# Minibinder mutations against a Dokdonia protein

The target is the Por secretion system C-terminal sorting domain-containing protein from Dokdonia.

Target sequence: MKKQLFFITCISLMVSQSVFAQFPVLFEGEWKLELLTIDGEDFVPPMNDEVEMIGLVFEEESEGIPPVFDTYVCNGFFGFLSFQEETGMLPSFSFDEYSMTLIECDLSENSVFENLYFNFYLNGIEDVFEYDIIYLGNAPTLSVYNTNGDAAFYGNPFLSLRDNTLPSFSIYPNPVQSQLYIETDSQEDYTITVFDIQGRMLITTSKEALGINSIDVQHWKSGLYFLRIEDQKGKVTAKRFLKN

Starting minibinder: GKETVEFEYKSKKGYRLNLILTYDEDDDDDIEVEFLLEDKDGDEIEIDDDNVEVDREDPDEITIRFNDDIKAIIDIKNPKKYKLQVERKKSLLV

The two are predicted to dock like this:
Amino acid sequence: MKKQLFFITCISLMVSQSVFAQFPVLFEGEWKLELLTIDGEDFVPPMNDEVEMIGLVFEEESEGIPPVFDTYVCNGFFGFLSFQEETGMLPSFSFDEYSMTLIECDLSENSVFENLYFNFYLNGIEDVFEYDIIYLGNAPTLSVYNTNGDAAFYGNPFLSLRDNTLPSFSIYPNPVQSQLYIETDSQEDYTITVFDIQGRMLITTSKEALGINSIDVQHWKSGLYFLRIEDQKGKVTAKRFLKN
Amino acid sequence: GKETVEFEYKSKKGYRLNLILTYDEDDDDDIEVEFLLEDKDGDEIEIDDDNVEVDREDPDEITIRFNDDIKAIIDIKNPKKYKLQVERKKSLLV
């Protein structure tokens, strides 16, 4: 009888339950892809008329349905997951099965990025994906790693893009090599705090509303950075940039 | 108008389904399906085409029953986010 094998398997799963089982935020909202790192090169997702945002949703196991992985660019990539919470490691998941649509994007730049993004998962489809959640203030971020050392970085699943309580801020260029410029139609001074991907605060500076403001990032390591912009009333918004 | 979408599916055990769905947004009875079902070694799993059943009792969902053991369920509610799931009897696809 195969009952003894099931019992042994269940005991192994119970022993390997991870300290990170308390990341319920993974299953809440829609994570927004912000950066893909493949072979040490960073790729920023496109934003255009066809692709406004690349989302990722995880759903918990429910009524005999395994946990769900659901992401898209032009095509959909959908799968059922097993979560594997190995001792001494980040929490992880693996795919039990997947499906995807096979259409051509209207814009070739979207097809190029989709190929990179879906292959980040497909190239590791037989392996595990480790993940980590780091809070930047009250804004969670998700990092997903494959066994090739590649990574996908996702932003706050609760962020409303319709926050109109703050003046318009633009940062450029993105990607940036040396000088990051900040433009605003604000009449008030503001404070910028910059964080790296691990949530470490790098700089806090106050900026005058008039004129062109900039931050020298010439000597910063290549990678993704987050800006927290706070006005004098304590209202906060976040921006992201890629340092080359 | 007619809509066509192609899917690729792979199970953990290596079974594969490639499926092309053509359906009409305005005619629930106008559904065409082309498919190829393969085992982990790439060998075609034989399906009697005369026994394949297709239904759209829910206007947002198309079900394709290949036999008593295998069916595909396609969510067509949002044409920008089609989803395909495959349901299998445990003893045949494990």

All structures and outcomes here are computed rather than measured, with each verdict resting on the score of a predicted interface.

## E8N

E8N is predicted to bind worse than the starting design, which remains the reference. In the binder's first strand, E8 hydrogen-bonds to target Y98, lies against L102 and pairs its backbone with M100. Asparagine keeps the M100 and L102 contacts but loses the bond to Y98, probably because it is shorter. A new contact between binder Y82 and target T101 does not compensate.

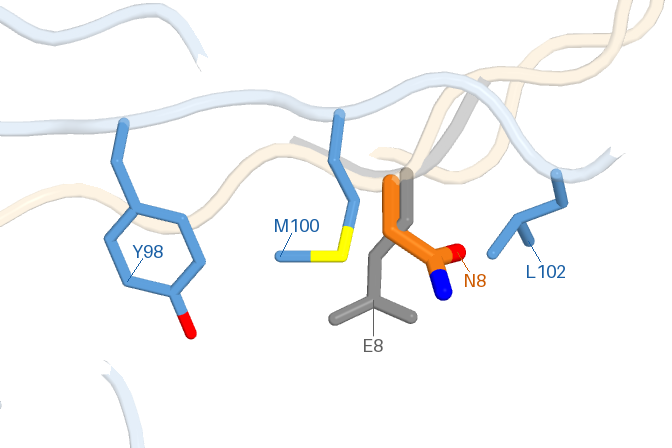
E8N, with the old side chain in gray, the new one in orange and target Y98, M100 and L102 in blue. In every panel, a dashed line is a polar contact in that particular model; the discussion ignores those that don't recur across predictions.

## K12E

Reversing the charge at binder loop position 12 gives a predicted loss. The backbone hydrogen bond to target D96 survives, but lysine's salt bridge with that aspartate gives way to neighbouring negative charges, the likely source of the penalty. K12 stays.

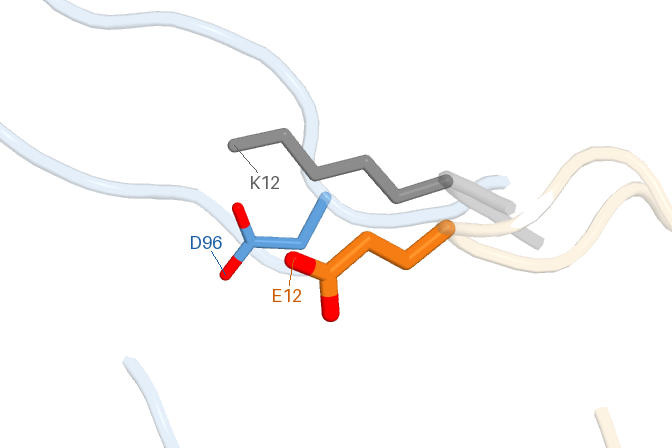
K12E beside target D96, with the old binder superimposed on the new pose.

## E6P

The E6P candidate is superior by the score and becomes the reference. Both residues at this first-strand position rest against target L102 and share a backbone hydrogen bond with it, so the contacts do not explain the gain. Proline can still accept that bond through its carbonyl, and its ring may hold the backbone in a shape suited to pairing.

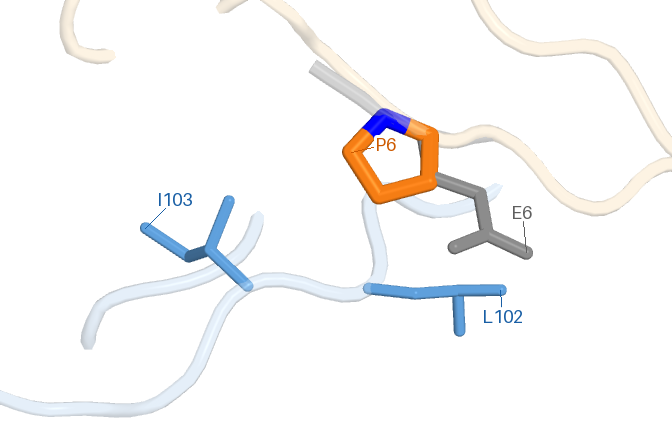
E6P with target L102 and I103.

## E8L+K10G

The modelled interaction gets much weaker with E8L+K10G, and the pair is dropped. In the reference, binder E8 hydrogen-bonds to target Y98, while K10, on the same strand, lies against Y98, pairs with its backbone and forms a salt bridge to E126. The candidate cannot be placed reliably on the target. Glycine may loosen the strand, but this comparison cannot separate the two mutations.

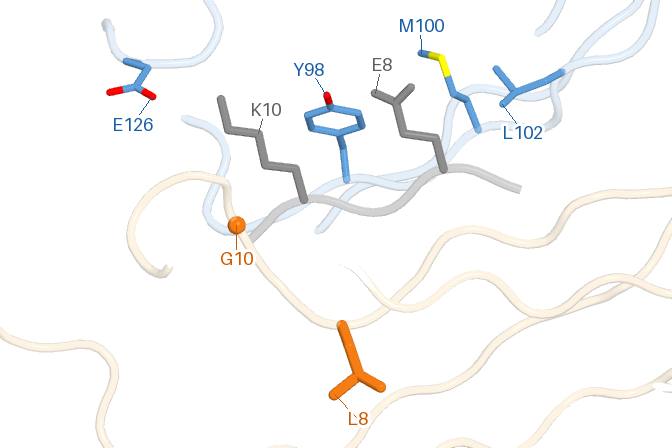
E8L+K10G overlaid on the earlier pose, with target Y98, M100, L102 and E126.

## K10Q

K10Q leaves predicted binding essentially unchanged and is not adopted. Glutamine preserves the packing and backbone bond with target Y98 while giving up the salt bridge to E126. That charge pair therefore seems dispensable, as salt bridges often are when water competes for them.

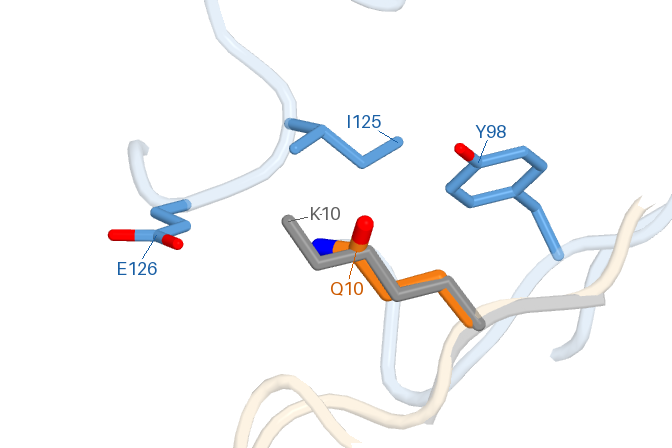
K10Q near target Y98, I125 and E126.

## F7M+E8L

Together, F7M+E8L bring a predicted gain, and both enter the reference. Binder M7 sits against target T101, as phenylalanine did. L8 gives up the hydrogen bond to target Y98 but keeps the backbone pairing with M100 and nestles against Y98, M100 and L102, a largely nonpolar surface that plausibly suits leucine.

In a binder loop, K80 gains a backbone hydrogen bond to target T101 and contact with I103, while binder K81 reaches target G76. Neither mutation can be credited alone, although leucine's acceptance here points to glycine as the likelier problem in E8L+K10G.

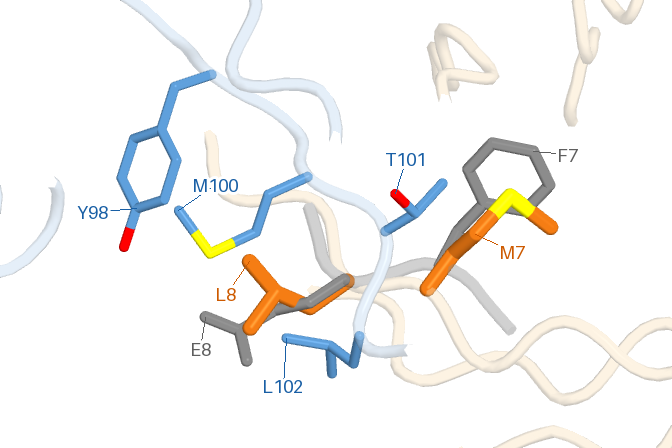
F7M+E8L with target Y98, M100, T101 and L102.

## D43K

D43K is predicted to bind far worse and is set aside. This binder loop residue has no lasting contact with the target, and the candidate's placement is uncertain, so contacts offer no explanation. Charge reversal might disturb the binder's own fold or overall electrostatics.

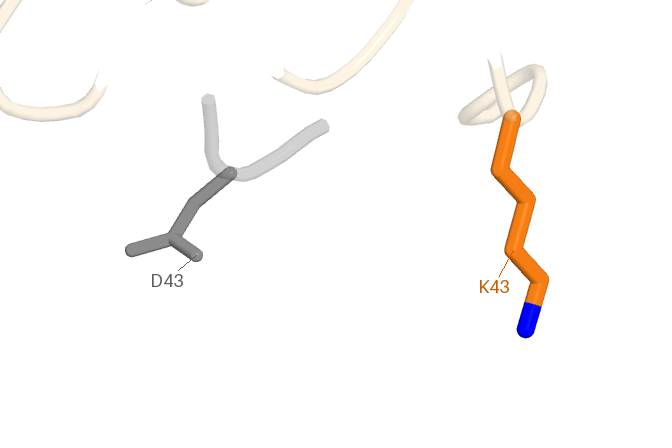
D43K overlaid on the earlier pose, with no target residue close enough to draw.

## P6T

Threonine at binder position 6 produces a large predicted loss, so proline stays. The backbone bond and packing with target L102 persist, but binder K80 loses its contacts with target T101 and I103, and binder K81 leaves target G76. A less constrained first strand may affect how that loop settles.

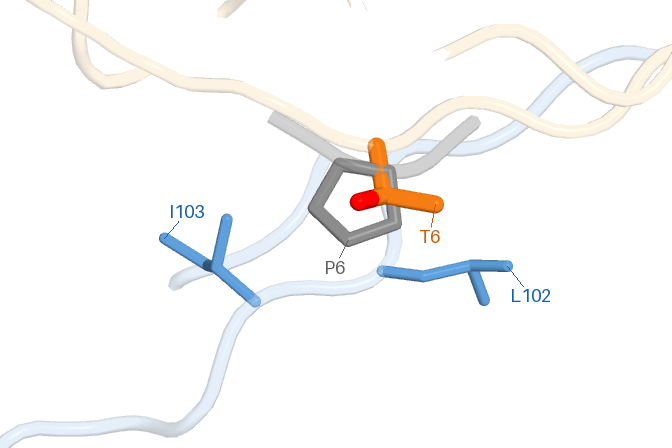
P6T beside target L102 and I103.

## P6E

Restoring the original glutamate is far inferior by the score, and the reference holds. As with threonine, the contacts with target L102 remain while binder K80 and K81 lose those with T101, I103 and G76. These loop contacts appeared only with F7M+E8L, yet they seem to need P6 as well.

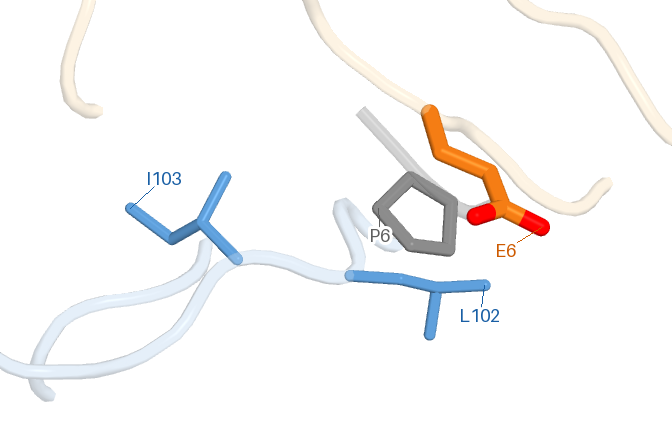
P6E beside target L102 and I103.

## L84K

With L84K, the modelled interaction gets far weaker, and leucine is retained. L84, in the binder's seventh strand, hydrogen-bonds to target S99 through its backbone. Lysine could in principle do the same, yet no dependable complex emerges. Perhaps a charge here disrupts nonpolar packing that positions the strand.

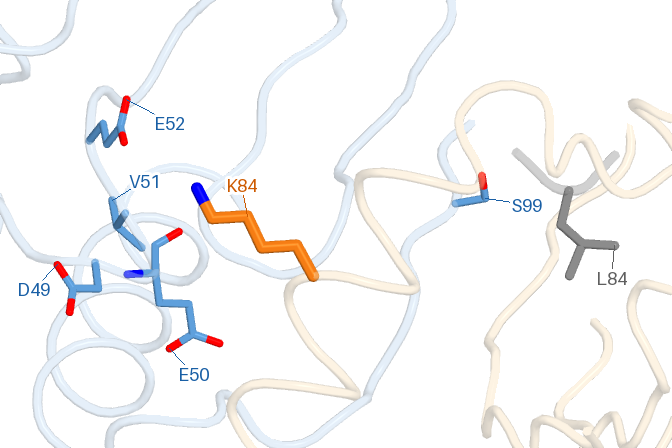
L84K overlaid on the earlier pose, with target D49, E50, V51, E52 and S99.

## D41N+K81R

This candidate scores about level with the reference, and neither loop mutation is kept. Binder position 41 makes no persistent target contact with either side chain. At position 81, arginine retains lysine's contacts with target Y72 and G76 and adds N75, without evident benefit to the pair.

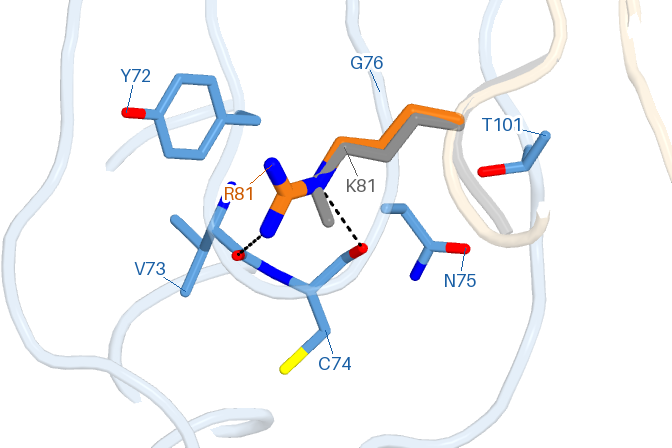
K81R with target Y72, V73, C74, N75, G76 and T101.

## K10V

A predicted loss follows from K10V, which is discarded. Valine keeps the backbone bond and packing with target Y98 but loses the E126 salt bridge. Glutamine lost that bridge without penalty in an earlier reference, so valine's short, branched shape is the likelier cause. The contacts of binder K80 with target T101 and I103, and of binder K81 with target G76, also disappear.

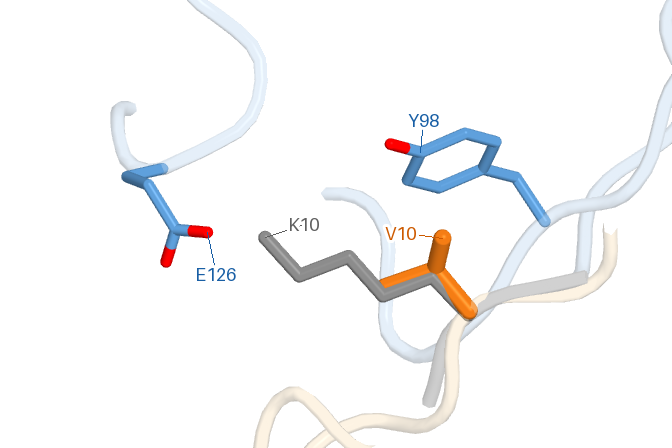
K10V with target Y98 and E126.

## P6V

P6V is predicted to bind much worse, leaving the reference as it is. Proline lies against target L102, whereas the valine candidate has no trustworthy bound arrangement to inspect. Since valine is also nonpolar, proline's advantage probably comes from its ring geometry more than from hydrophobicity.

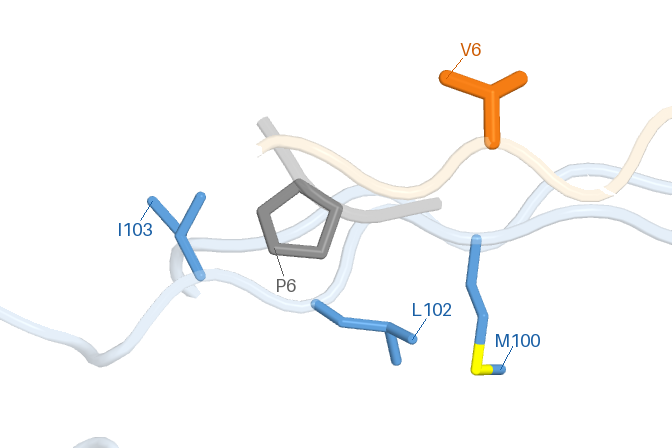
P6V overlaid on the earlier pose, with target M100, L102 and I103.

## Q85W

The modelled interaction gets stronger with Q85W, which joins the reference. Just before this mutation, glutamine in the binder's seventh strand touches only target F80, whereas tryptophan spans F78 and F80. Its broad aromatic ring plausibly covers these phenylalanines better than a flexible, polar amide does.

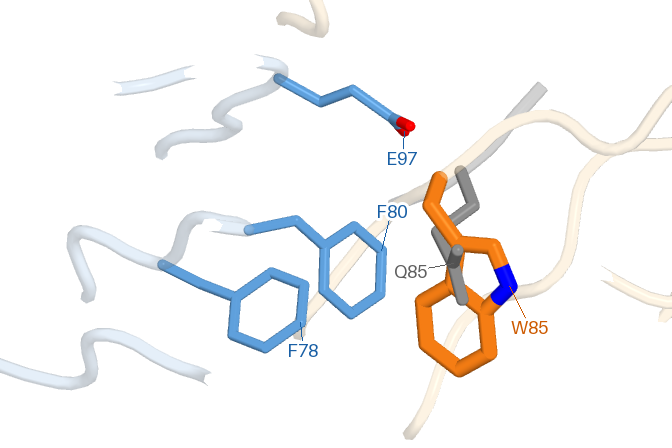
Q85W with target F78, F80 and E97.

## K81R

On its own, K81R makes no appreciable difference to the score, and lysine stays. Both loop residues lean on target Y72 and G76, suggesting that either long, positive side chain serves.

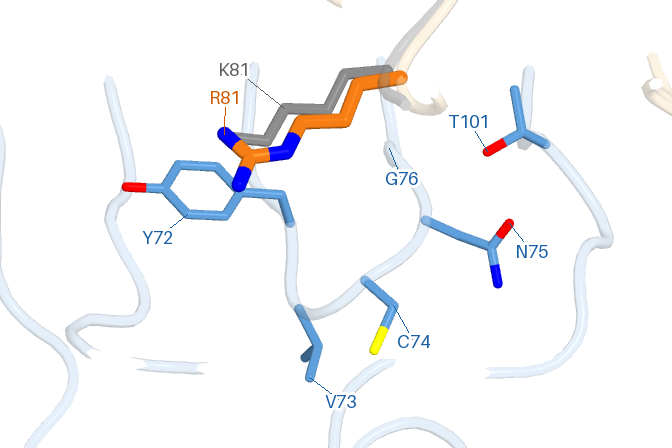
K81R near target Y72, V73, C74, N75, G76 and T101.

## R56W

Predicted binding holds steady with R56W, which is not carried forward. Neither side chain at this binder loop position consistently touches the target, so tryptophan presumably has no partner surface to cover.

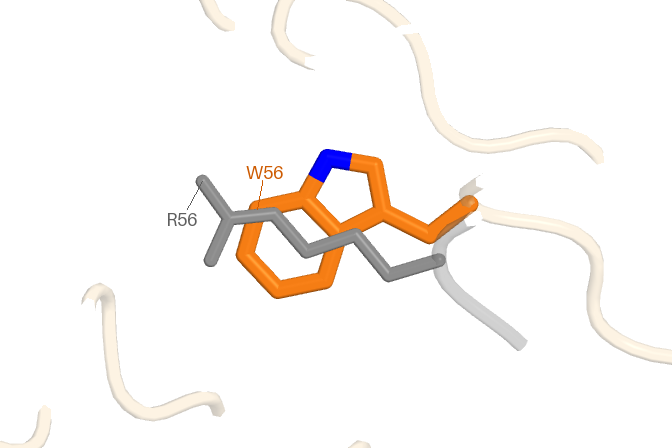
R56W, with no target residue near enough to show.

## E6P+F7M+E8L+Q85W

The best design carries these four mutations. It is predicted to bind far better than the starting minibinder, and its interface is modelled with confidence.

Final sequence: GKETVPMLYKSKKGYRLNLILTYDEDDDDDIEVEFLLEDKDGDEIEIDDDNVEVDREDPDEITIRFNDDIKAIIDIKNPKKYKLWVERKKSLLV

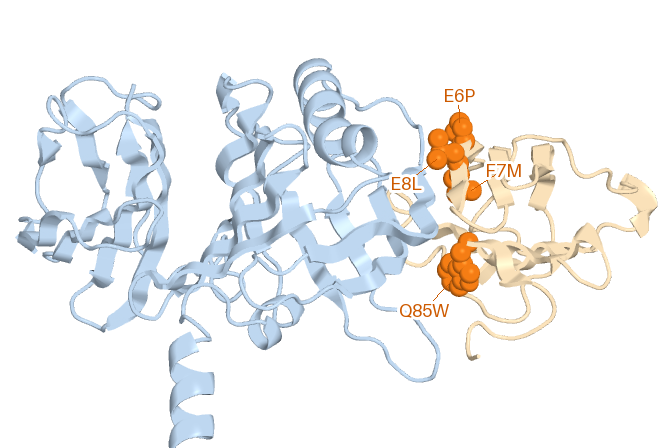
The whole final complex, with the target in pale blue, the binder in pale orange and side chains that differ from the start as orange spheres.

## What the target wants from a binder

The predictions favor backbone pairing along the target's D96 to L102 stretch, with binder positions 6, 8, 10 and 12 meeting L102, M100, Y98 and D96, respectively. They prefer proline at 6 and the nonpolar combination of methionine at 7 and leucine at 8. Position 10 appears to suit a long, flexible side chain, charged or not. Lysine is favored over glutamate at 12, near the target's acidic D96 and E126, although its D96 salt bridge is absent from the final model.

The binder's seventh strand and preceding loop supply the rest. Here the models favor a large aromatic residue at 85, against target F78 and F80, and leucine over lysine at 84. They accept lysine or arginine at 81. Binder K83 forms a salt bridge with target D70, but its importance is untested.

The predictions disfavor threonine, valine or glutamate at binder position 6, asparagine at 8, and valine and probably glycine at 10. They also penalize lysine at 43, a reminder that a residue without lasting target contacts is not necessarily free to change.